Interviewer: Which surface does this 64-residue minibinder cover on its target, a phosphoglycerate mutase from Diaporthales?

The target sequence, possibly a single domain: MAEAAGATGEEHTITLLRHGHAWNNMISGFPCRDPILTERGQRQASEVRLSHTPDLIVVSPLTRTLQTAITAFNIDSTRLSGSIPVQVWPDLRECGDKPFNFARPRAQLQARYPYLNFSECSRSGVYDQTHSGRSRAKRVRRRLFELSRTYRHIVVVSHQGFIKRLNGGLRSYRNCECWTYRVGVDFSITQDGELAPPQEGSSGPTQIGAGEQPEVDDAIDEEQ

The starting binder: RYLETSHPDLEAELLSIKDGKVKVRFKKPPEFILEFDLKKDDKGDEYIQVNEQETGEIYKLYVK

The predicted pose of the binder on its target:
């Protein structure tokens, strides 16, 4: 059985947020490593709103997810001590071996974002892709399970393909779409990182205003 | 010659047209260069086609 949320009886949440519109979304078959957000993507990120102030932000090391988190949560070099902690997790990177899903070398990321910690990231920005995203998703869920015992409102900034693996494949996210899951209700994670079905009768996760977008079709390519 | 577009994210510089290939530098993000097939419409007007991956929208940028 998944462990119940919060020993204090307080509701614990995990919000999954897909990065904003990026150049690999604008141009089919984008050939270059680690594209950045478009102007549309920057605007989308600036419009992200959550119902709860997060007390932990975890983000993929790909530039488009970093830019989304920085814009959405006002993360920059001028932040004061005591700001919301931000962790960069290489396991949150997008699935697949397309060029645009490879991260930049760690030194480049650290130089560009000196206020973030990239110590977990590959020196080269290349990771072993011989395993499916399923094992990565399990590792991420285990880590989130442990952190949810401490942090009340965690935001995860990642990618469409990887988010589908995290949430059991139930939902395809649009750019900057976010959904908030109640731990132990909508997003029941075991200590082993397995995902149990939502509680019967649950109304499901809550989509919270990520700046309203016009209705658009689902993404053609799931790994972006 | 230049590429005509009104889309703010597709502001671009035409670099060359050679052997049916069009080399394009996109200006809005940090510079990157892409190569497209030169196409012609029914009236003979030349363009490149940009397929937006997220929406499936197709943009034609005409060579002027």
């Amino acid at each position: 059985m998944a462990e119940a949320a919060g020993a204090t009886g307080e509701e614990h949440t995990i919000t999954l947020l897909r990065h904003g519109h990026a150049w690999n979304n604008m141009i089919s078959g984008f050939p270059c490593r680690d594209p950045i957000l478009t102007e549309r993507g920057q605007r989308q990120a600036s419009e992200v709103r959550l119902s709860h102030t997060p007390d932990l932000i975890v983000v993929s090391p790909l530039t488009r997810t970093l830019q989304t988190a920085i814009t959405a949560f006002n993360i920059d070099s001028t932040r004061l001590s005591g700001s919301i902690p931000v962790q960069v997790w290489p396991d949150l990177r997008e699935c697949g071996d397309k060029p645009f899903n490879f991260a930049r070398p760690r030194a480049q990321l650290q130089a560009r974002y000196p206020y973030l910690n990239f110590s977990e990231c590959s020196r080269s920005g290349v990771y072993d892709q011989t395993h499916s995203g399923r094992s990565r998703a399990k590792r991420v869920r285990r880590r989130l399970f442990e952190l949810s015992r401490t942090y009340r409102h965690i935001v995860v900034v990642s990618h469409q393909g990887f988010i589908k693996r995290l949430n059991g494949g139930l939902r395809s996210y649009r750019n900057c779409e976010c959904w908030t899951y109640r731990v132990g209700v909508d997003f029941s994670i075991t200590q082993d990182g397995e995902l149990a079905p939502p509680q019967e009768g649950s109304s499901g996760p809550t989509q919270i205003g990520a700046g309203e977008q016009p209705e658009v079709d689902d993404a053609i390519d799931e790994e972006q | 010659r230049y590429l005509e577009t009104s889309h703010p994210d597709l502001e671009a510089e035409l670099l060359s047209i050679k052997d049916g290939k069009v080399k394009v530098r996109f200006k809005k993000p940090p510079e990157f260069i892409l190569e497209f097939d030169l196409k012609k419409d029914d009236k003979g007007d030349e363009y490149i086609q940009v397929n937006e991956q997220e929406t499936g929208e197709i943009y034609k940028l005409y060579v002027k």

Designer: It covers two short helical stretches and nearby loops, where the target's hydrophobic Trp23, Met26, Ile27 and Phe30 lie alongside its charged Arg18, Glu39 and Arg40. All structures and binding outcomes here are computed predictions, not measurements.

Interviewer: If the binder carries Glu52→Lys, does binding get stronger?

Designer: No, it is predicted to weaken. Glu52, on the binder's sixth strand, hydrogen-bonds to target His21, rests against Met26 and forms a salt bridge with Arg40. With lysine, the binder has no reliable placement, plausibly because a positive charge now faces that arginine.

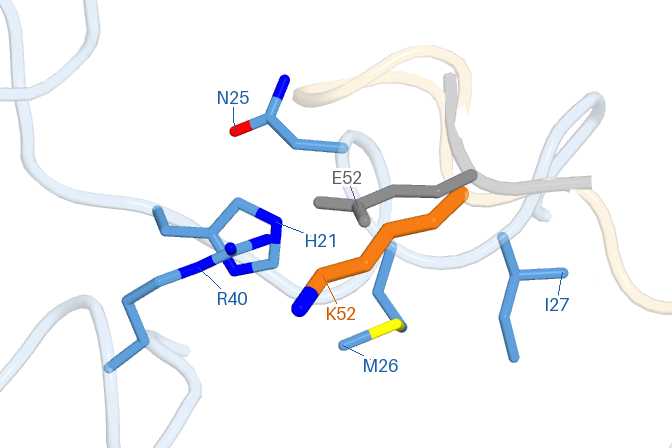
Glu52→Lys laid onto the earlier pose near target His21, Met26 and Arg40, with the old side chain gray, the new one orange and target residues blue. In every panel, a dashed line is a polar contact in that particular model; some don't hold up in repeat predictions, and the text doesn't count them.

Interviewer: After Phe32→Glu, does binding go down?

Designer: No, predicted binding stays level. This loop phenylalanine lies against target Trp23, Ile27 and Phe30, whereas glutamate touches only Cys32. Binder Glu54 gains contacts with target Asn25 while binder Asp9 loses several, so gains and losses may offset each other.

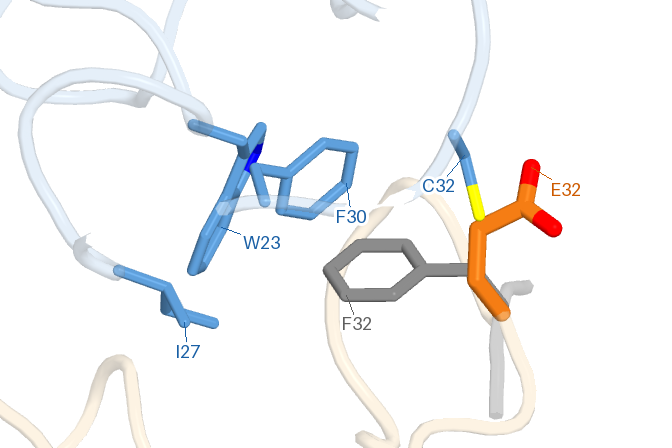
Phe32→Glu with target Trp23, Ile27, Phe30 and Cys32.

Interviewer: Does Phe32→Gln give better affinity than the best design so far?

Designer: No, poorer predicted affinity, and the binder's position becomes uncertain. Losing the aromatic ring cannot be the whole explanation, since the similarly sized glutamate is tolerated.

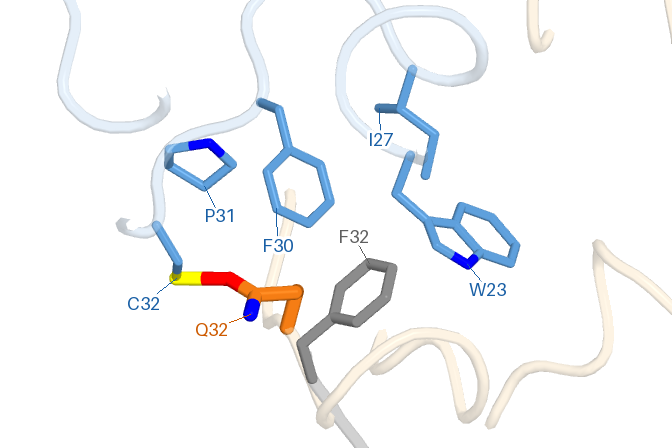
Phe32→Gln with target Trp23, Ile27 and Phe30.

Interviewer: What is the expected affinity change for Glu52→Arg?

Designer: A decrease. As with lysine, no convincing bound arrangement emerges. Two positive replacements now fare worse, suggesting that the site beside target His21 and Arg40 disfavors that charge.

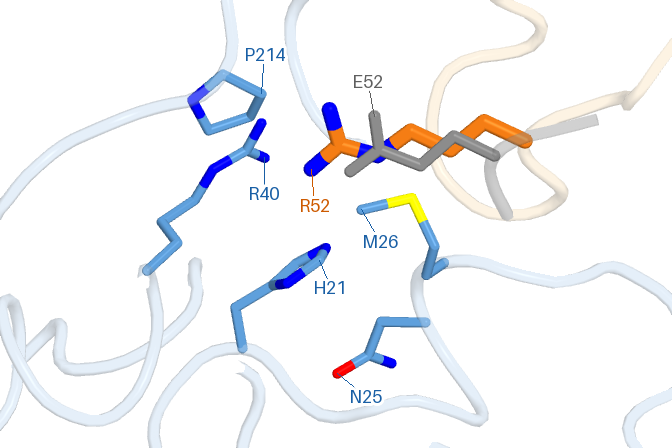
Glu52→Arg with target His21, Met26 and Arg40.

Interviewer: Explain what Val50→Ile does to binding.

Designer: It leaves predicted binding about unchanged. Val50, also on the sixth strand, only grazes target Met26 and Ile27. Isoleucine adds a carbon, but this candidate's placement is too uncertain to say whether it fills any space. Valine stays.

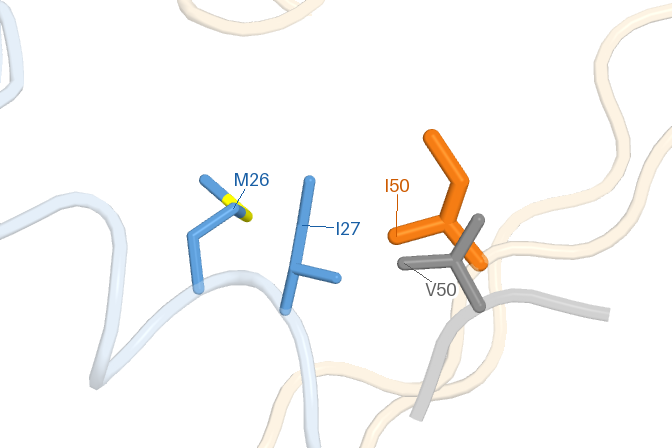
Val50→Ile with target Met26 and Ile27.

Interviewer: Would the Pro29→Asn candidate bind more weakly or more strongly?

Designer: Far more strongly, the predictions say, and it becomes the best design so far. The loop proline touches target Trp23 and Ile36, while asparagine keeps only Trp23. The gains lie elsewhere: binder Glu31 forms a salt bridge with target Arg104, binder Leu34 meets target Phe30, and binder Phe36 meets target Ile27.

In exchange, binder Phe32 leaves target Trp23, and binder Asp9 loses its contact with target Thr38 and its hydrogen bond to the Glu39 backbone. Proline restricts the backbone, so replacing it may let the loop settle differently.

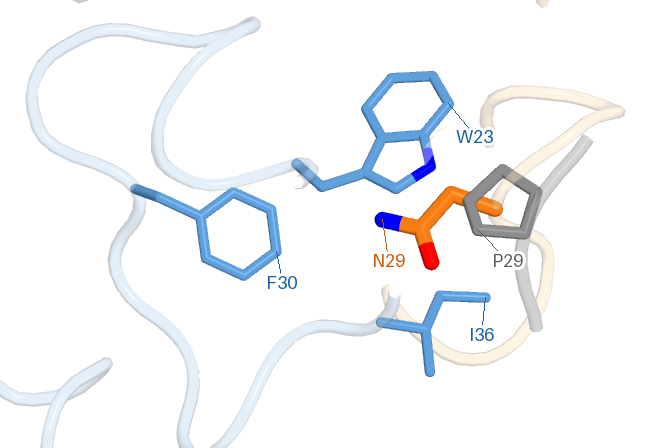
Pro29→Asn with target Trp23, Phe30 and Ile36.

Interviewer: With Asn29 carried forward, does binding go down after Asp9→Ile?

Designer: Yes, predicted binding falls sharply. Asp9 sits in a binder loop against target Met26, near the like-charged Glu39. Isoleucine removes that apparent repulsion and touches target Trp23, Met26 and Thr38, while binder Tyr59 also reaches Met26. These added contacts do not explain the loss. Perhaps the site needs a polar or acidic group.

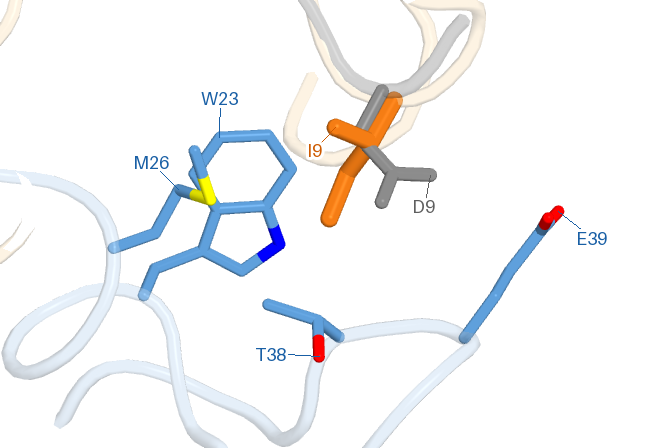
Asp9→Ile with target Trp23, Met26, Thr38 and Glu39.

Interviewer: Does Lys28→Gln give better affinity than the best design so far?

Designer: No, about equal modelled affinity. The loop lysine forms a salt bridge with target Glu39. Glutamine instead hydrogen-bonds to that residue's backbone and touches target Trp23. Binder Asp9 also pairs with target Arg40, while binder Val50 loses target Ile27. It looks like an even trade, and lysine stays.

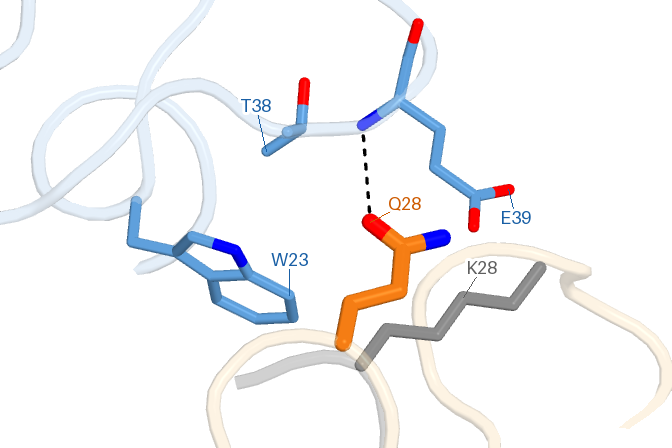
Lys28→Gln with target Trp23, Thr38 and Glu39.

Interviewer: What affinity change is expected for Asn29→Leu?

Designer: None to speak of. Leucine keeps the contact with target Trp23 and adds Phe30 and Ile36, suitable neighbors for a hydrophobic side chain. However, binder Glu52 loses its salt bridge with target Arg40, which may cancel the benefit. Asparagine is retained.

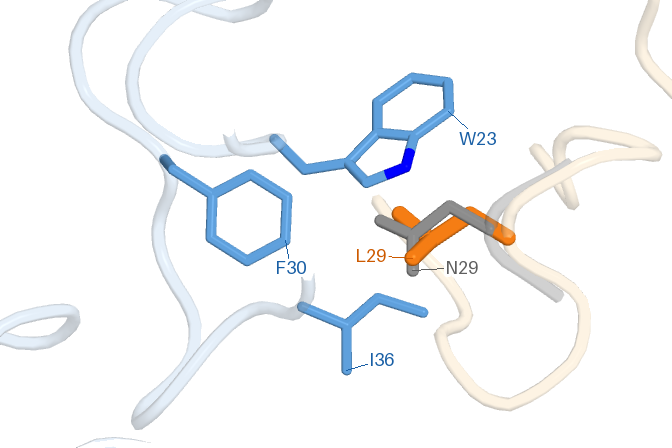
Asn29→Leu with target Trp23, Phe30 and Ile36.

Interviewer: Explain what Phe32→Arg does to binding.

Designer: Computed binding is essentially unchanged. In the best design so far, phenylalanine rests on target Phe30 and Cys32. Arginine keeps Cys32 and hydrogen-bonds to the backbone of target Arg33, but brings its charge close to Arg104. The bond may compensate for repulsion and lost packing. Phenylalanine stays.

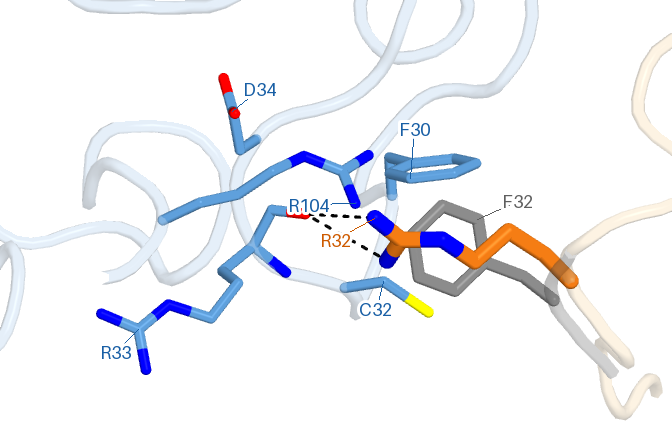
Phe32→Arg with target Phe30, Cys32, Arg33 and Arg104.

Interviewer: Would the Glu31→Thr candidate bind more weakly or more strongly?

Designer: Much more weakly, by prediction. The loop glutamate pairs with target Arg104, whereas the short, neutral threonine finds no lasting partner. Binder Phe36 also loses target Ile27. Both contacts arrive with Pro29→Asn, which suggests they contribute to that gain.

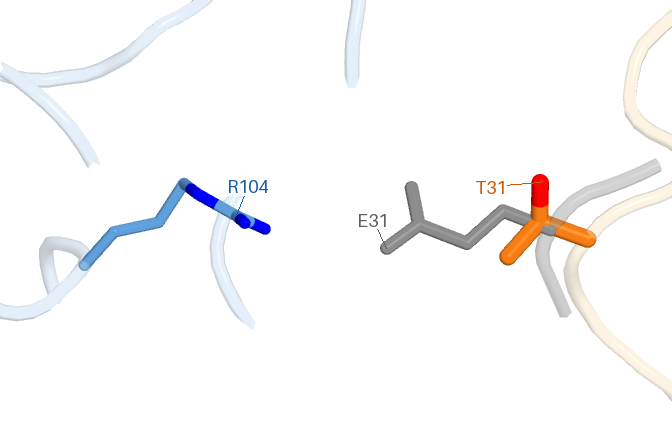
Glu31→Thr with target Arg104.

Interviewer: After Glu54→Trp, does binding go down?

Designer: Yes, it is predicted to drop steeply. Glu54, in the loop after the binder's sixth strand, makes a salt bridge with target Arg18 and a backbone hydrogen bond with Asn25. With tryptophan, the binder cannot be placed with confidence. Lost charge, added bulk or both could be responsible.

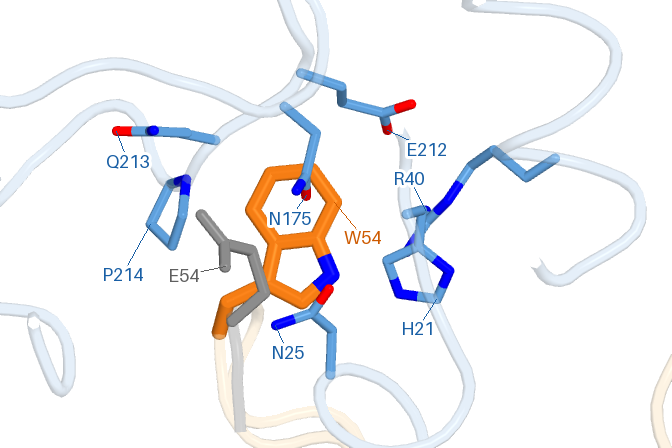
Glu54→Trp with target His21, Asn25, Arg40 and Asn175.

Interviewer: Does Asn29→Gln give better affinity than the best design so far?

Designer: No, far poorer predicted affinity. Glutamine keeps target Trp23 and adds Ile36, and binder Glu54 gains a contact with target Asn175. The contacts do not account for this result. Touching Ile36 is unlikely to be the cause, because leucine does so without penalty.

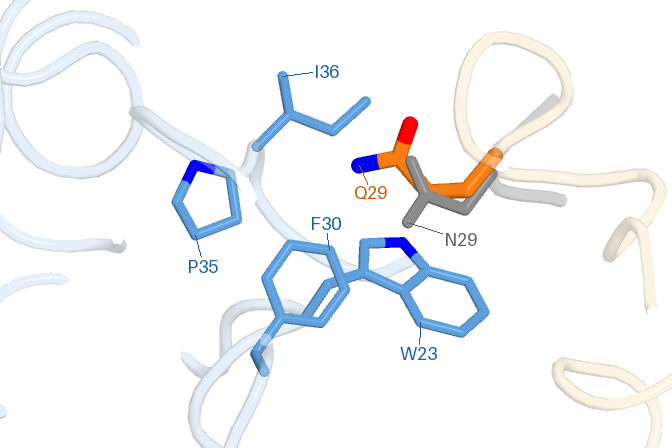
Asn29→Gln with target Trp23, Phe30 and Ile36.

Interviewer: What is the expected affinity change for Asp9→Glu?

Designer: An increase, and this change is carried forward. Glutamate still touches target Met26, but also reaches Thr38 and Glu39 and hydrogen-bonds to the Glu39 backbone, despite the nearby like charge. Isoleucine reaches Thr38 too, so the benefit probably comes from extra length combined with a group that accepts hydrogen bonds.

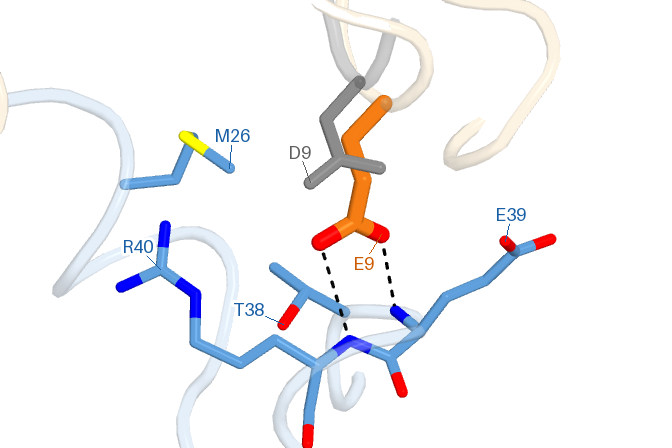
Asp9→Glu with target Met26, Thr38, Glu39 and Arg40.

Interviewer: Explain what Gln53→Ser does to binding.

Designer: It enhances predicted binding and is kept. The loop glutamine lies against target Asn25, Ser28 and Gln224, with a backbone-to-backbone hydrogen bond to Asn25. Serine preserves that bond and the Ser28 contact, and adds hydrogen bonds to Gln224 and the backbones of target Asn24 and Asn25. Binder Glu54 also settles against Asn25. A small hydroxyl side chain seems to fit better this close to the target's backbone.

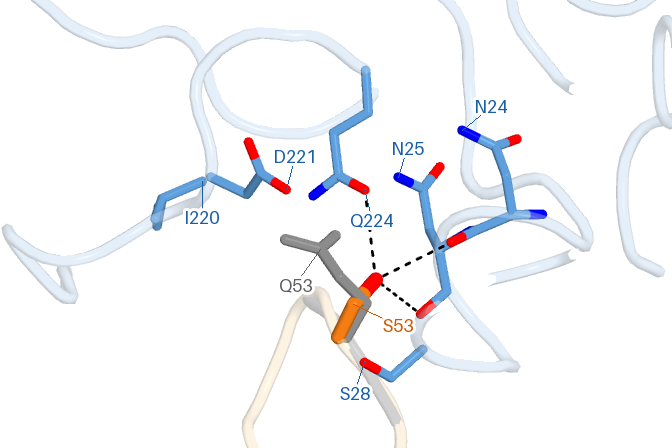
Gln53→Ser with target Asn24, Asn25, Ser28 and Gln224.

Interviewer: Which design is best overall?

Designer: The one combining Pro29→Asn, Asp9→Glu and Gln53→Ser. It is predicted to bind far better than the starting binder, with a confidently modelled interface.

Its sequence: RYLETSHPELEAELLSIKDGKVKVRFKKNPEFILEFDLKKDDKGDEYIQVNESETGEIYKLYVK

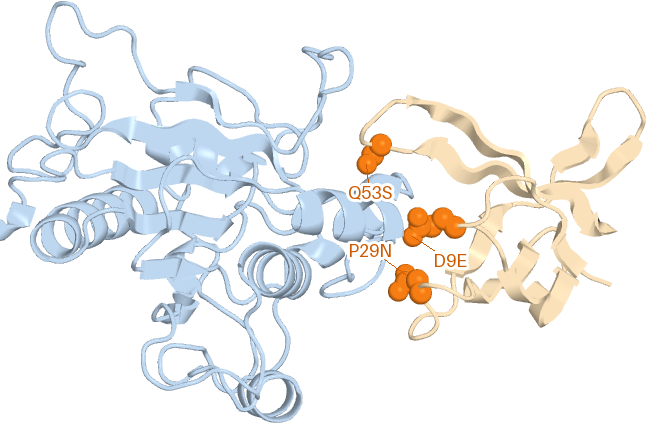
The whole final complex, with the target pale blue, the binder pale orange and side chains that differ from the start as orange spheres.

Interviewer: What does this target want from a binder?

Designer: The predictions favor glutamates at binder positions 31, 52 and 54, facing target Arg104, Arg40 and Arg18 respectively. They also favor side chains that hydrogen-bond to the target's backbone: glutamate at 9 and serine at 53. At 29, asparagine or leucine does much better than proline or glutamine.

Binder Leu10, Phe26, Leu34, Phe36 and Val50 cover the hydrophobic patch around target Trp23, Met26, Ile27 and Phe30, although only Val50 is probed by a change. Position 28 accepts lysine or glutamine, and 32 tolerates glutamate or arginine without gain.

The predictions disfavor positive charge at 52, isoleucine at 9, threonine at 31, glutamine at 32 and tryptophan at 54. Extra contacts alone do not reliably improve predicted binding here, so charge and hydrogen-bonding reach deserve as much attention as packing.